# Changing an antibody against thioredoxin

Target, thioredoxin from Massilia: MQLPGFRLLIVIGAEAWCTRCRTIRPDFDSLAASAKADEIWLWLDVEDHAQFLGDYLPENLPMMLVYDGDKLVSSAFLNNASALRVKSMEPLDYEDKNLLIDPGIRSRLISEDWASE

Starting antibody Fv: VH: DVQLQESGPSLVKPSQTLSLTCSVTGDSVKKLAWSWIRKFPGNRLEYMGYVFSKELTNYNPSLKSRISITRDTSKNQYYLDLNSVTTEDTATYYCANSGYKYWGQGTLVTVSA VL: DIVLTQSPATLSVTPGNSVSLSCRASQSVGGWLHWYQQKSHESPRLLIKAAFTRLSGIPSRFSGSGSGTDFTLSINSVETEDFGMYFCQQTVDEPTTFGGGTKLEIK

Backbone model:
């Protein structure tokens, strides 16, 4: 499935052991339920969704990644639910985007690697 | 698939440090969080702690003054150090990922004079 | 720490009969309650995560139910390989904790 022109908002967590991740999950669910027509919200788990994460190695969790079309435009650690709300509404800033290294998560989600499942 | 194997001493004297190694094969230790769990005589299970990264490590408060869990990504191993052991630390020690899907076989450690 | 109380401590059953194992939490764990089987001389095996989600390879005779503080593991038509210890675990609060276990044994 291809999503050109869509904003993809990904939160990466670990529900089995990350208490902070579980604490923000209700806020994620609420925001995702109110997603705009051009938004896709995904929750990815380092334990369950490794095939999409590839070689992505965050130092802390949860992390939020935002794609505008095919371009990674935000990558941030979420230390609370307020950070989740702010990052979900934040206007895109091209200066910050020039420092981002895309871990390829959107690419792997779209190509749907059948060999992994 | 991911496989875990505990190694270390089976007998430790009181007041010493219990040191165990978990060897991980089939995946990189960098990618997941890794836990130590122990089972006491009488079948009581106790979470000891996990390591995910230098920034994200967690210990059971009951052990916090005595425990250290570390990893060596070049050897694909992670470790348990438990200081100042007593006979009450006699248990079977398991390594597991923090999703608890993959477990080692367990190693019995007896603390005895 | 959240205390998980499992009952009964021992459950004797004839193969082919159905059983239910109880786990009660000292405070709400939402749906973050997991079930493990441990047979003699084996490592724990995760059966059910998040109250009702069976892991791949776990027979359909195992099912989980409940939320909040009261949870049940059901085994329909117990088979001889099902005998052993069963533990529940909560992961909502740190430290994660386990119940004291239920021993399922042949009657």
């Amino acid at each position: 499935m291809q999503l050109p022109g869509f904003r993809l908002l990904i939160v990466i967590g670990a529900e089995a052991w990350c208490t902070r991740c579980r604490t923000i999950r209700p806020d994620f669910d609420s925001l995702a339920a109110s997603a705009k027509a051009d938004e896709i919200w995904l929750w990815l788990d380092v334990e369950d969704h490794a095939q999409f994460l590839g070689d992505y190695l965050p130092e802390n969790l949860p992390m939020m990644l935002v794609y505008d079309g095919d371009k990674l435009v935000s990558s941030a650690f979420l230390n609370n639910a307020s950070a989740l709300r702010v990052k979900s509404m934040e206007p895109l800033d091209y200066e910050d985007k020039n420092l981002l290294i895309d871990p390829g998560i959107r690419s792997r989600l779209i190509s749907e690697d059948w060999a992994s499942e | 698939d991911v496989q875990l194997q505990e190694s270390g001493p089976s007998l430790v004297k009181p007041s010493q440090t219990l040191s165990l190694t978990c060897s991980v094969t089939g995946d990189s230790v960098k990618k997941l969080a890794w836990s130590w769990i122990r089972k006491f005589p009488g079948n009581r299970l106790e979470y000891m702690g996990y390591v995910f990264s230098k920034e994200l490590t967690n210990y059971n408060p009951s052990l916090k003054s005595r425990i250290s869990i570390t990893r060596d990504t070049s050897k694909n191993q992670y470790y348990l150090d438990l200081n100042s052991v007593t006979t009450e630390d006699t248990a079977t020690y398991y390594c597991a990922n923090s999703g608890y899907k993959y477990w080692g076989q367990g190693t019995l450690v007896t603390v005895s004079a | 720490d959240i205390v998980l109380t499992q009952s009964p401590a021992t459950l004797s059953v004839t193969p082919g009969n159905s059983v239910s194992l109880s786990c009660r939490a000292s405070q709400s764990v939402g749906g973050w309650l997991h079930w493990y089987q441990q047979k003699s001389h084996e490592s724990p095996r995760l059966l059910i995560k998040a109250a009702f989600t069976r892991l791949s390879g776990i027979p359909s005779r195992f099912s989980g139910s409940g939320s909040g503080t009261d949870f049940t593991l059901s085994i329909n038509s117990v088979e001889t390989e099902d005998f052993g210890m069963y533990f529940c675990q909560q992961t909502v609060d740190e430290p994660t904790t386990f119940g004291g276990g239920t021993k399922l044994e042949i009657k």

The target site includes a loop carrying Trp17, helical Thr19 and Arg22, and a stretch from Val46 to Leu61 that is mostly loop. Numbering is sequential along each chain, not a standard antibody scheme. All structures and binding outcomes here are predicted by computer, not measured. Each variant is built from and compared with the reference, the best design so far.

## 1. Heavy-chain 99, light-chain 94

Problem: Glutamate goes in place of heavy-chain Gly99, which grazes target Ala16, Trp17 and Glu47, and glutamine in place of light-chain Glu94, which hydrogen-bonds to target Thr19. Is this variant predicted to outperform the reference?

Solution: No, it underperforms badly, with no reliable pose. The new glutamate may repel target Glu47, though either change could be responsible.

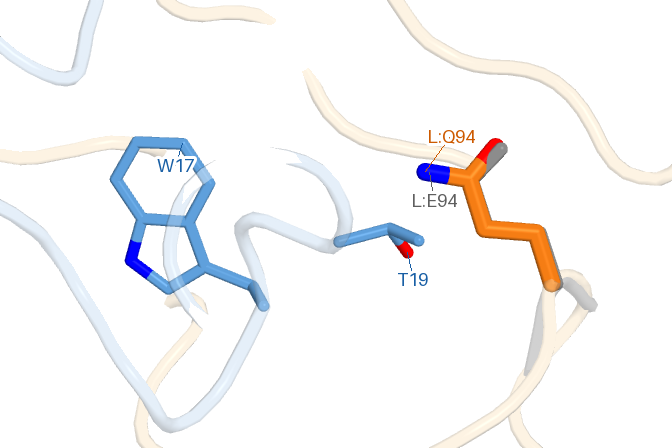
Light-chain glutamine in place of Glu94 near target Trp17 and Thr19, overlaid on the earlier pose (old side chain gray, new orange, target blue). Here and below, any dashes link polar atoms that lie close in one sampled model; a bond that most other predictions lack is treated as absent in the text.

## 2. Heavy-chain 33, 52, 53 and 97

Problem: The heavy chain takes serine in place of Ala33 and leucine in place of Phe52, both against target Trp17. It also takes threonine in place of Ser53 and lysine in place of Asn97, which hydrogen-bond to target Glu59 and Glu47 respectively. Is predicted binding lower or higher?

Solution: Much lower, and the pose is uncertain. Weaker packing around target Trp17 is plausible, but no change is isolated.

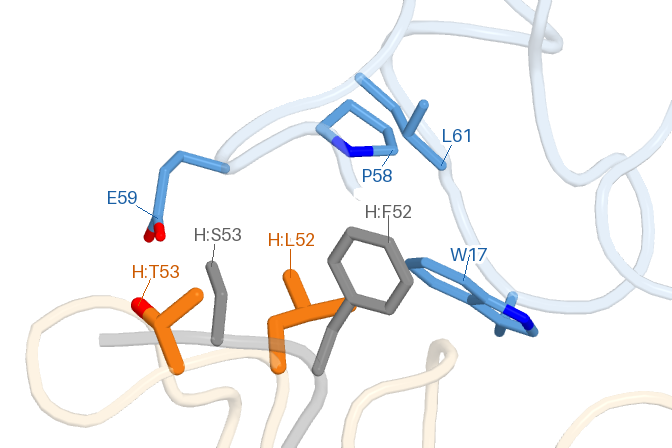
Heavy-chain Leu52 and Thr53 near target Trp17 and Glu59, overlaid on the earlier pose.

## 3. Heavy-chain 50 and 56

Problem: The heavy chain takes glycine in place of Tyr50, which lies against target Trp17, and phenylalanine in place of Leu56, which touches target Trp17 and Leu61. Does this count as a predicted gain of binding?

Solution: No, it is a large loss, without a dependable pose. Glycine probably removes one wall of the pocket holding target Trp17, though phenylalanine may contribute.

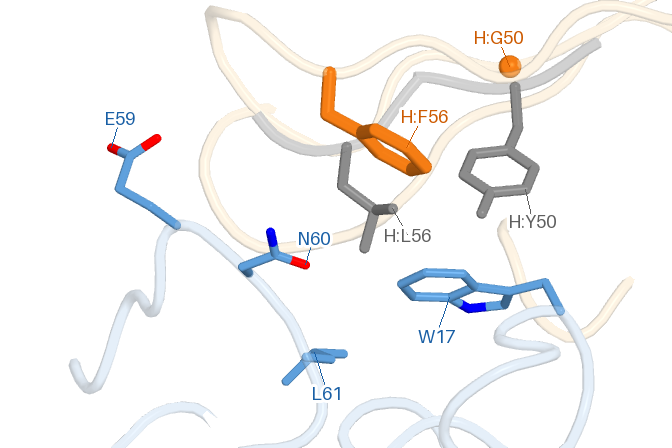
Heavy-chain Gly50 and Phe56 near target Trp17 and Leu61, overlaid on the earlier pose.

## 4. Heavy-chain 32, 50, 52 and 99

Problem: Near target Glu47, the heavy chain takes isoleucine in place of Leu32 and asparagine in place of Gly99. Against target Trp17, it takes phenylalanine in place of Tyr50 and tryptophan in place of Phe52. Characterise the predicted outcome.

Solution: Essentially unchanged binding. Heavy-chain Ile32 and Phe50 keep the old contacts, Trp52 reaches target Val46 and Leu57, and Asn99 takes over Asn97's hydrogen bond to target Glu47. Conservative swaps and traded contacts seem to balance out.

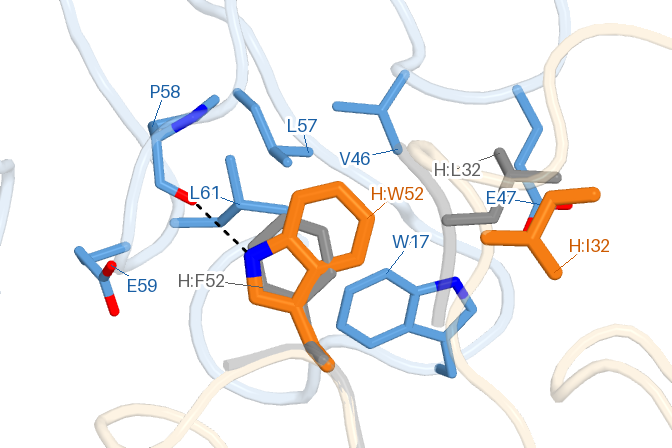
Heavy-chain Trp52 and Ile32 near target Trp17, Val46, Glu47 and Leu57.

## 5. Heavy-chain 56, light-chain 91

Problem: Phenylalanine goes in place of heavy-chain Leu56, beside target Trp17 and Leu61, and valine in place of light-chain Thr91, whose backbone hydrogen-bonds to target Arg22. Is the variant expected to beat the reference?

Solution: No, it underperforms. The backbone bond survives and the ring adds target Asn60, but heavy-chain Glu55 loses target Glu59. The bulkier ring may disturb that loop, although valine is not ruled out.

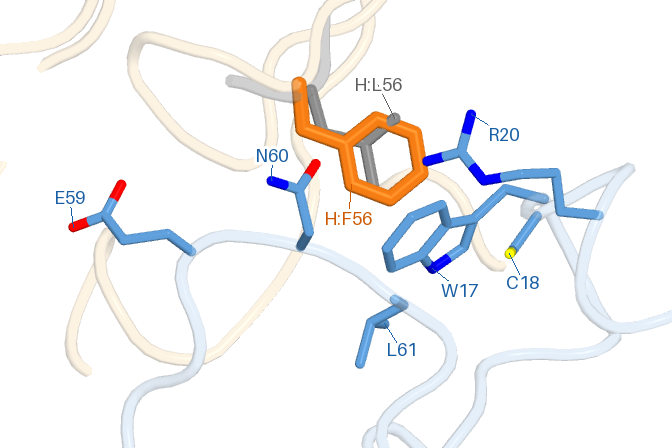
Heavy-chain Phe56 near target Trp17, Asn60 and Leu61.

## 6. Heavy-chain 53 and 55

Problem: The heavy chain takes aspartate in place of Ser53, which hydrogen-bonds to the backbone of target Glu59, and histidine in place of Glu55, which rests against the same residue. Does modelled binding fall or rise?

Solution: It falls sharply, leaving no trustworthy pose. Aspartate may be repelled by target Glu59, but its effect cannot be separated from histidine's.

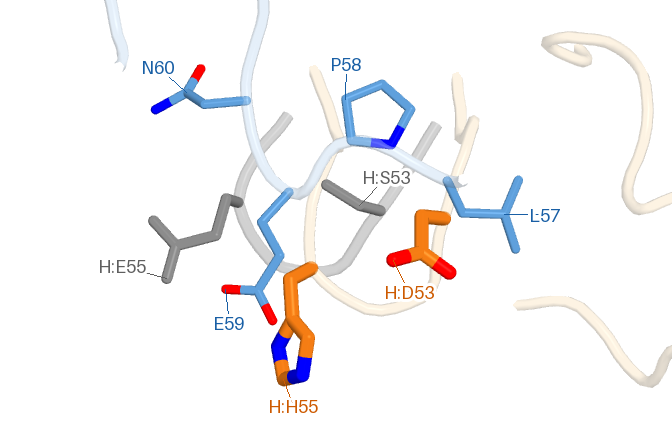
Heavy-chain Asp53 and His55 near target Leu57 to Asn60.

## 7. Heavy-chain 30 and 32

Problem: The heavy chain takes phenylalanine in place of Lys30, against target Leu57, and arginine in place of Leu32, against target Glu47. Should a gain of binding be expected?

Solution: Yes, the model shows a gain. Heavy-chain Arg32 forms a salt bridge with target Glu47, the Ala33 backbone hydrogen-bonds to that same acid, and Phe30 meets target Leu57. Matching charge and nonpolar packing may both help. This becomes the reference.

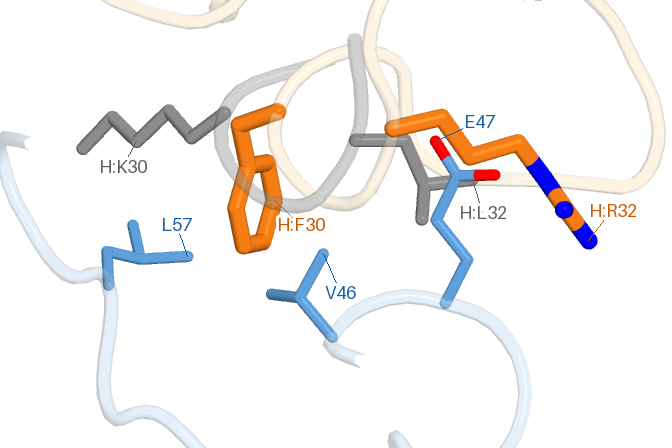
Heavy-chain Phe30 and Arg32 near target Val46, Glu47 and Leu57.

## 8. Light-chain 94

Problem: The only change is leucine in place of light-chain Glu94, which touches and hydrogen-bonds to target Thr19. Characterise the computed outcome.

Solution: Severely impaired binding. Leucine makes no lasting contact with the target. It has neither charge nor a group to accept threonine's hydrogen bond, which suggests this spot needs polar chemistry.

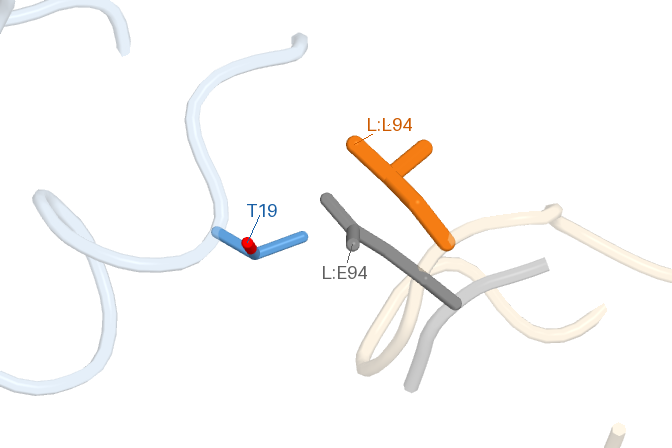
Light-chain Leu94 and target Thr19.

## 9. Heavy-chain 31

Problem: Histidine goes in place of heavy-chain Lys31, which only brushes target Val46, Glu47 and Gly54. Is this variant predicted to outperform the reference?

Solution: Yes, it outperforms. Histidine settles against target Ala50 and Leu53 and hydrogen-bonds to the backbone of target Tyr56. Its compact polar ring probably fits here better than flexible lysine. This is the new reference.

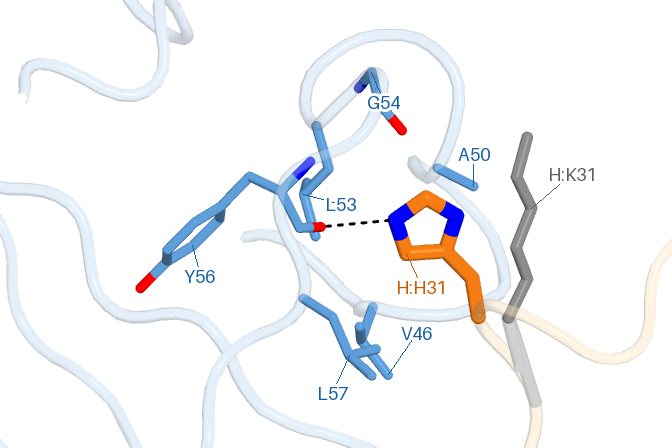
Heavy-chain His31 near target Ala50, Leu53 and Tyr56.

## 10. Heavy-chain 30, 33, 53 and 56

Problem: The heavy chain takes arginine in place of both Phe30, against target Asp55 to Leu57, and Ala33, against target Trp17 and Glu47. It also takes methionine in place of Ser53, bonded to target Glu59, and tyrosine in place of Leu56, against target Trp17, Asn60 and Leu61. Is predicted binding lower or higher?

Solution: Far lower, with no convincing pose. Crowding is a likely cause, especially where arginine replaces little alanine, but no single change can be blamed.

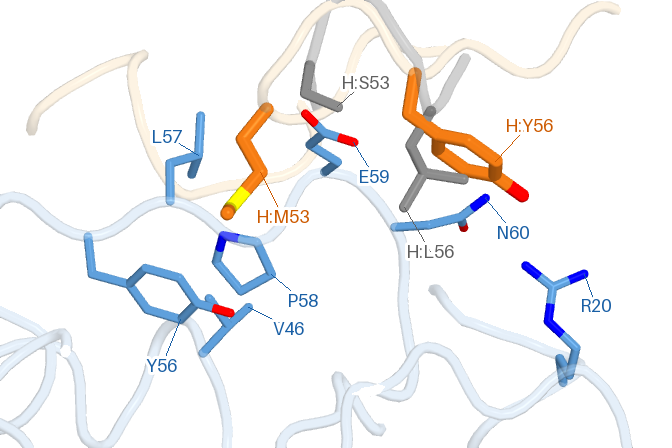
Heavy-chain Met53 and Tyr56 near target Leu57 to Asn60, overlaid on the earlier pose.

## 11. Heavy-chain 53

Problem: Lysine goes in place of heavy-chain Ser53, which hydrogen-bonds to the backbone of target Glu59. Is this a predicted gain of binding?

Solution: No, it loses binding. Lysine touches target Leu57 and forms a salt bridge with target Glu59, but the backbone bond disappears, and heavy-chain Phe52 and Leu56 both lose target Leu61. The charge pair apparently cannot repay the disturbed fit.

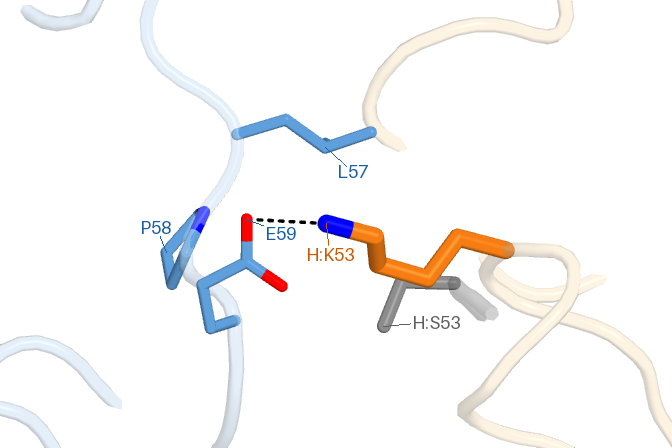
Heavy-chain Lys53 near target Leu57, Pro58 and Glu59.

## 12. Light-chain 94

Problem: Lysine goes in place of light-chain Glu94, the hydrogen-bond partner of target Thr19. Characterise the modelled outcome.

Solution: Impaired binding. Lysine only skims target Trp17 and Thr19, and heavy-chain contacts shift, with Leu56 losing target Trp17. Polarity alone seems insufficient, pointing to a preference for an acid.

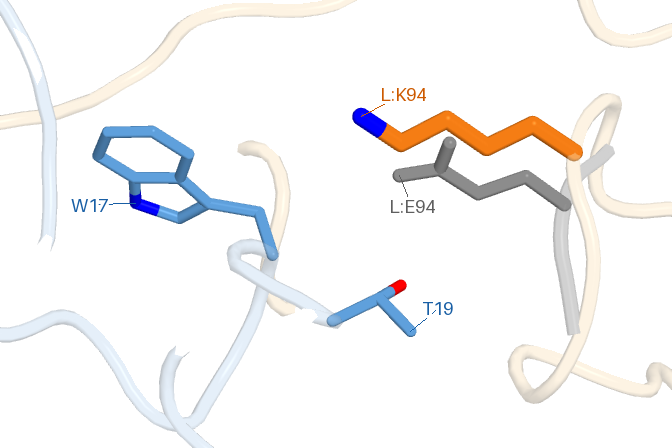
Light-chain Lys94 near target Trp17 and Thr19.

## 13. Light-chain 91 and 94

Problem: The light chain takes isoleucine in place of Thr91, backbone-bonded to target Arg22, and aspartate in place of Glu94, bonded to target Thr19. Is the variant expected to outperform the reference?

Solution: No, they perform alike. Isoleucine keeps the backbone bond and adds packing against target Arg22, while the shorter aspartate hardly reaches target Thr19. These effects may cancel, or keeping the negative charge may suffice.

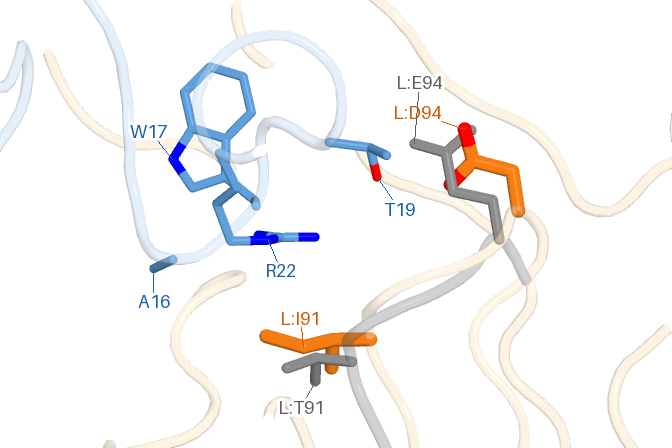
Light-chain Ile91 and Asp94 near target Thr19 and Arg22.

## 14. Heavy-chain 53 and 99, light-chain 91 and 92

Problem: The heavy chain takes threonine in place of Ser53, bonded to target Glu59, and alanine in place of Gly99, which grazes target Ala16. The light chain takes isoleucine in place of Thr91, backbone-bonded to target Arg22, and histidine in place of Val92, which brushes target Thr19 and Arg22. Is computed binding lower or higher?

Solution: Higher. Threonine and isoleucine preserve their hydrogen bonds while adding packing, the first against target Leu57 and Glu59, the second against target Arg22. Alanine and histidine remain peripheral. The extra packing may explain the gain, though no change is isolated. All four enter the reference.

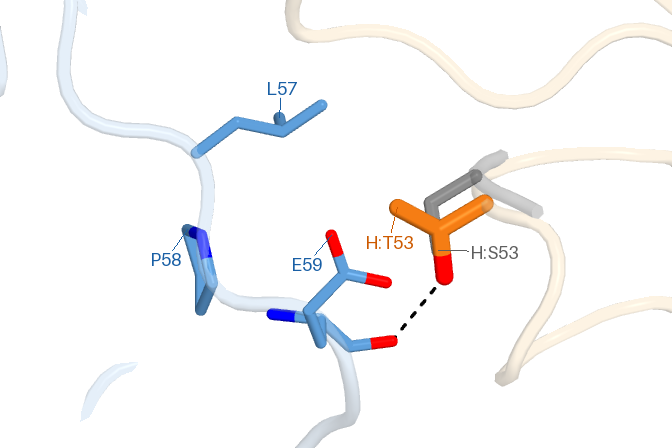
Heavy-chain Thr53 near target Leu57, Pro58 and Glu59.

## 15. Heavy-chain 30, light-chain 92

Problem: Isoleucine goes in place of heavy-chain Phe30, against target Asp55 and Leu57, and phenylalanine in place of light-chain His92, which brushes target Thr19 and Arg22. Should this be considered a predicted gain?

Solution: No, it loses binding. Isoleucine scarcely reaches target Leu57, and heavy-chain His31 loses target Leu53 and its bonds to the target backbone. Light-chain Phe92 stays peripheral, so losing the heavy-chain ring is the likelier cause.

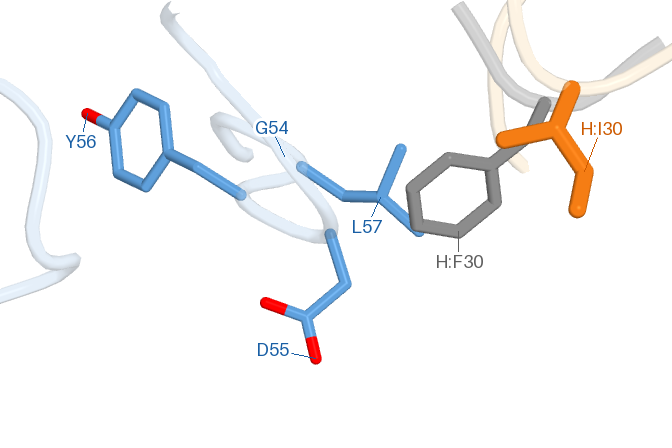
Heavy-chain Ile30 near target Gly54 to Leu57.

## What this target wants

The best design is variant 14, predicted to bind far better than the start: VH: DVQLQESGPSLVKPSQTLSLTCSVTGDSVFHRAWSWIRKFPGNRLEYMGYVFTKELTNYNPSLKSRISITRDTSKNQYYLDLNSVTTEDTATYYCANSAYKYWGQGTLVTVSA VL: DIVLTQSPATLSVTPGNSVSLSCRASQSVGGWLHWYQQKSHESPRLLIKAAFTRLSGIPSRFSGSGSGTDFTLSINSVETEDFGMYFCQQIHDEPTTFGGGTKLEIK

It carries forward heavy-chain Phe30, His31, Arg32, Thr53 and Ala99, and light-chain Ile91 and His92.

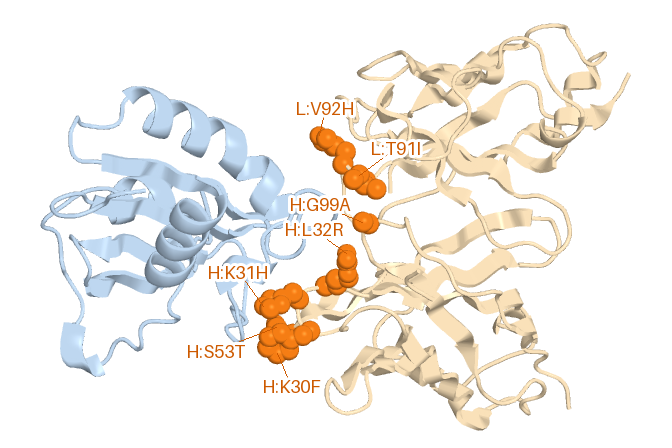
The final complex, with target pale blue, binder pale orange and changed side chains as orange spheres.

On the heavy chain, the predictions favor enclosing target Trp17 with small Ala33, aromatics at 50 and 52, and Leu56. They favor rings at 30 and 31 along target Ala50 to Leu57, arginine at 32 opposite target Glu47, and a small hydroxyl side chain at 53 for the backbone of target Glu59. On the light chain, they favor an acid at 94 near target Thr19 and accommodate isoleucine at 91 against target Arg22.

They disfavor leucine or lysine at light-chain 94 and lysine at heavy-chain 53. Less certainly, since these changes come only in combinations, they argue against hollowing out or crowding the pocket for target Trp17, and against new acids beside target Glu47 or Glu59.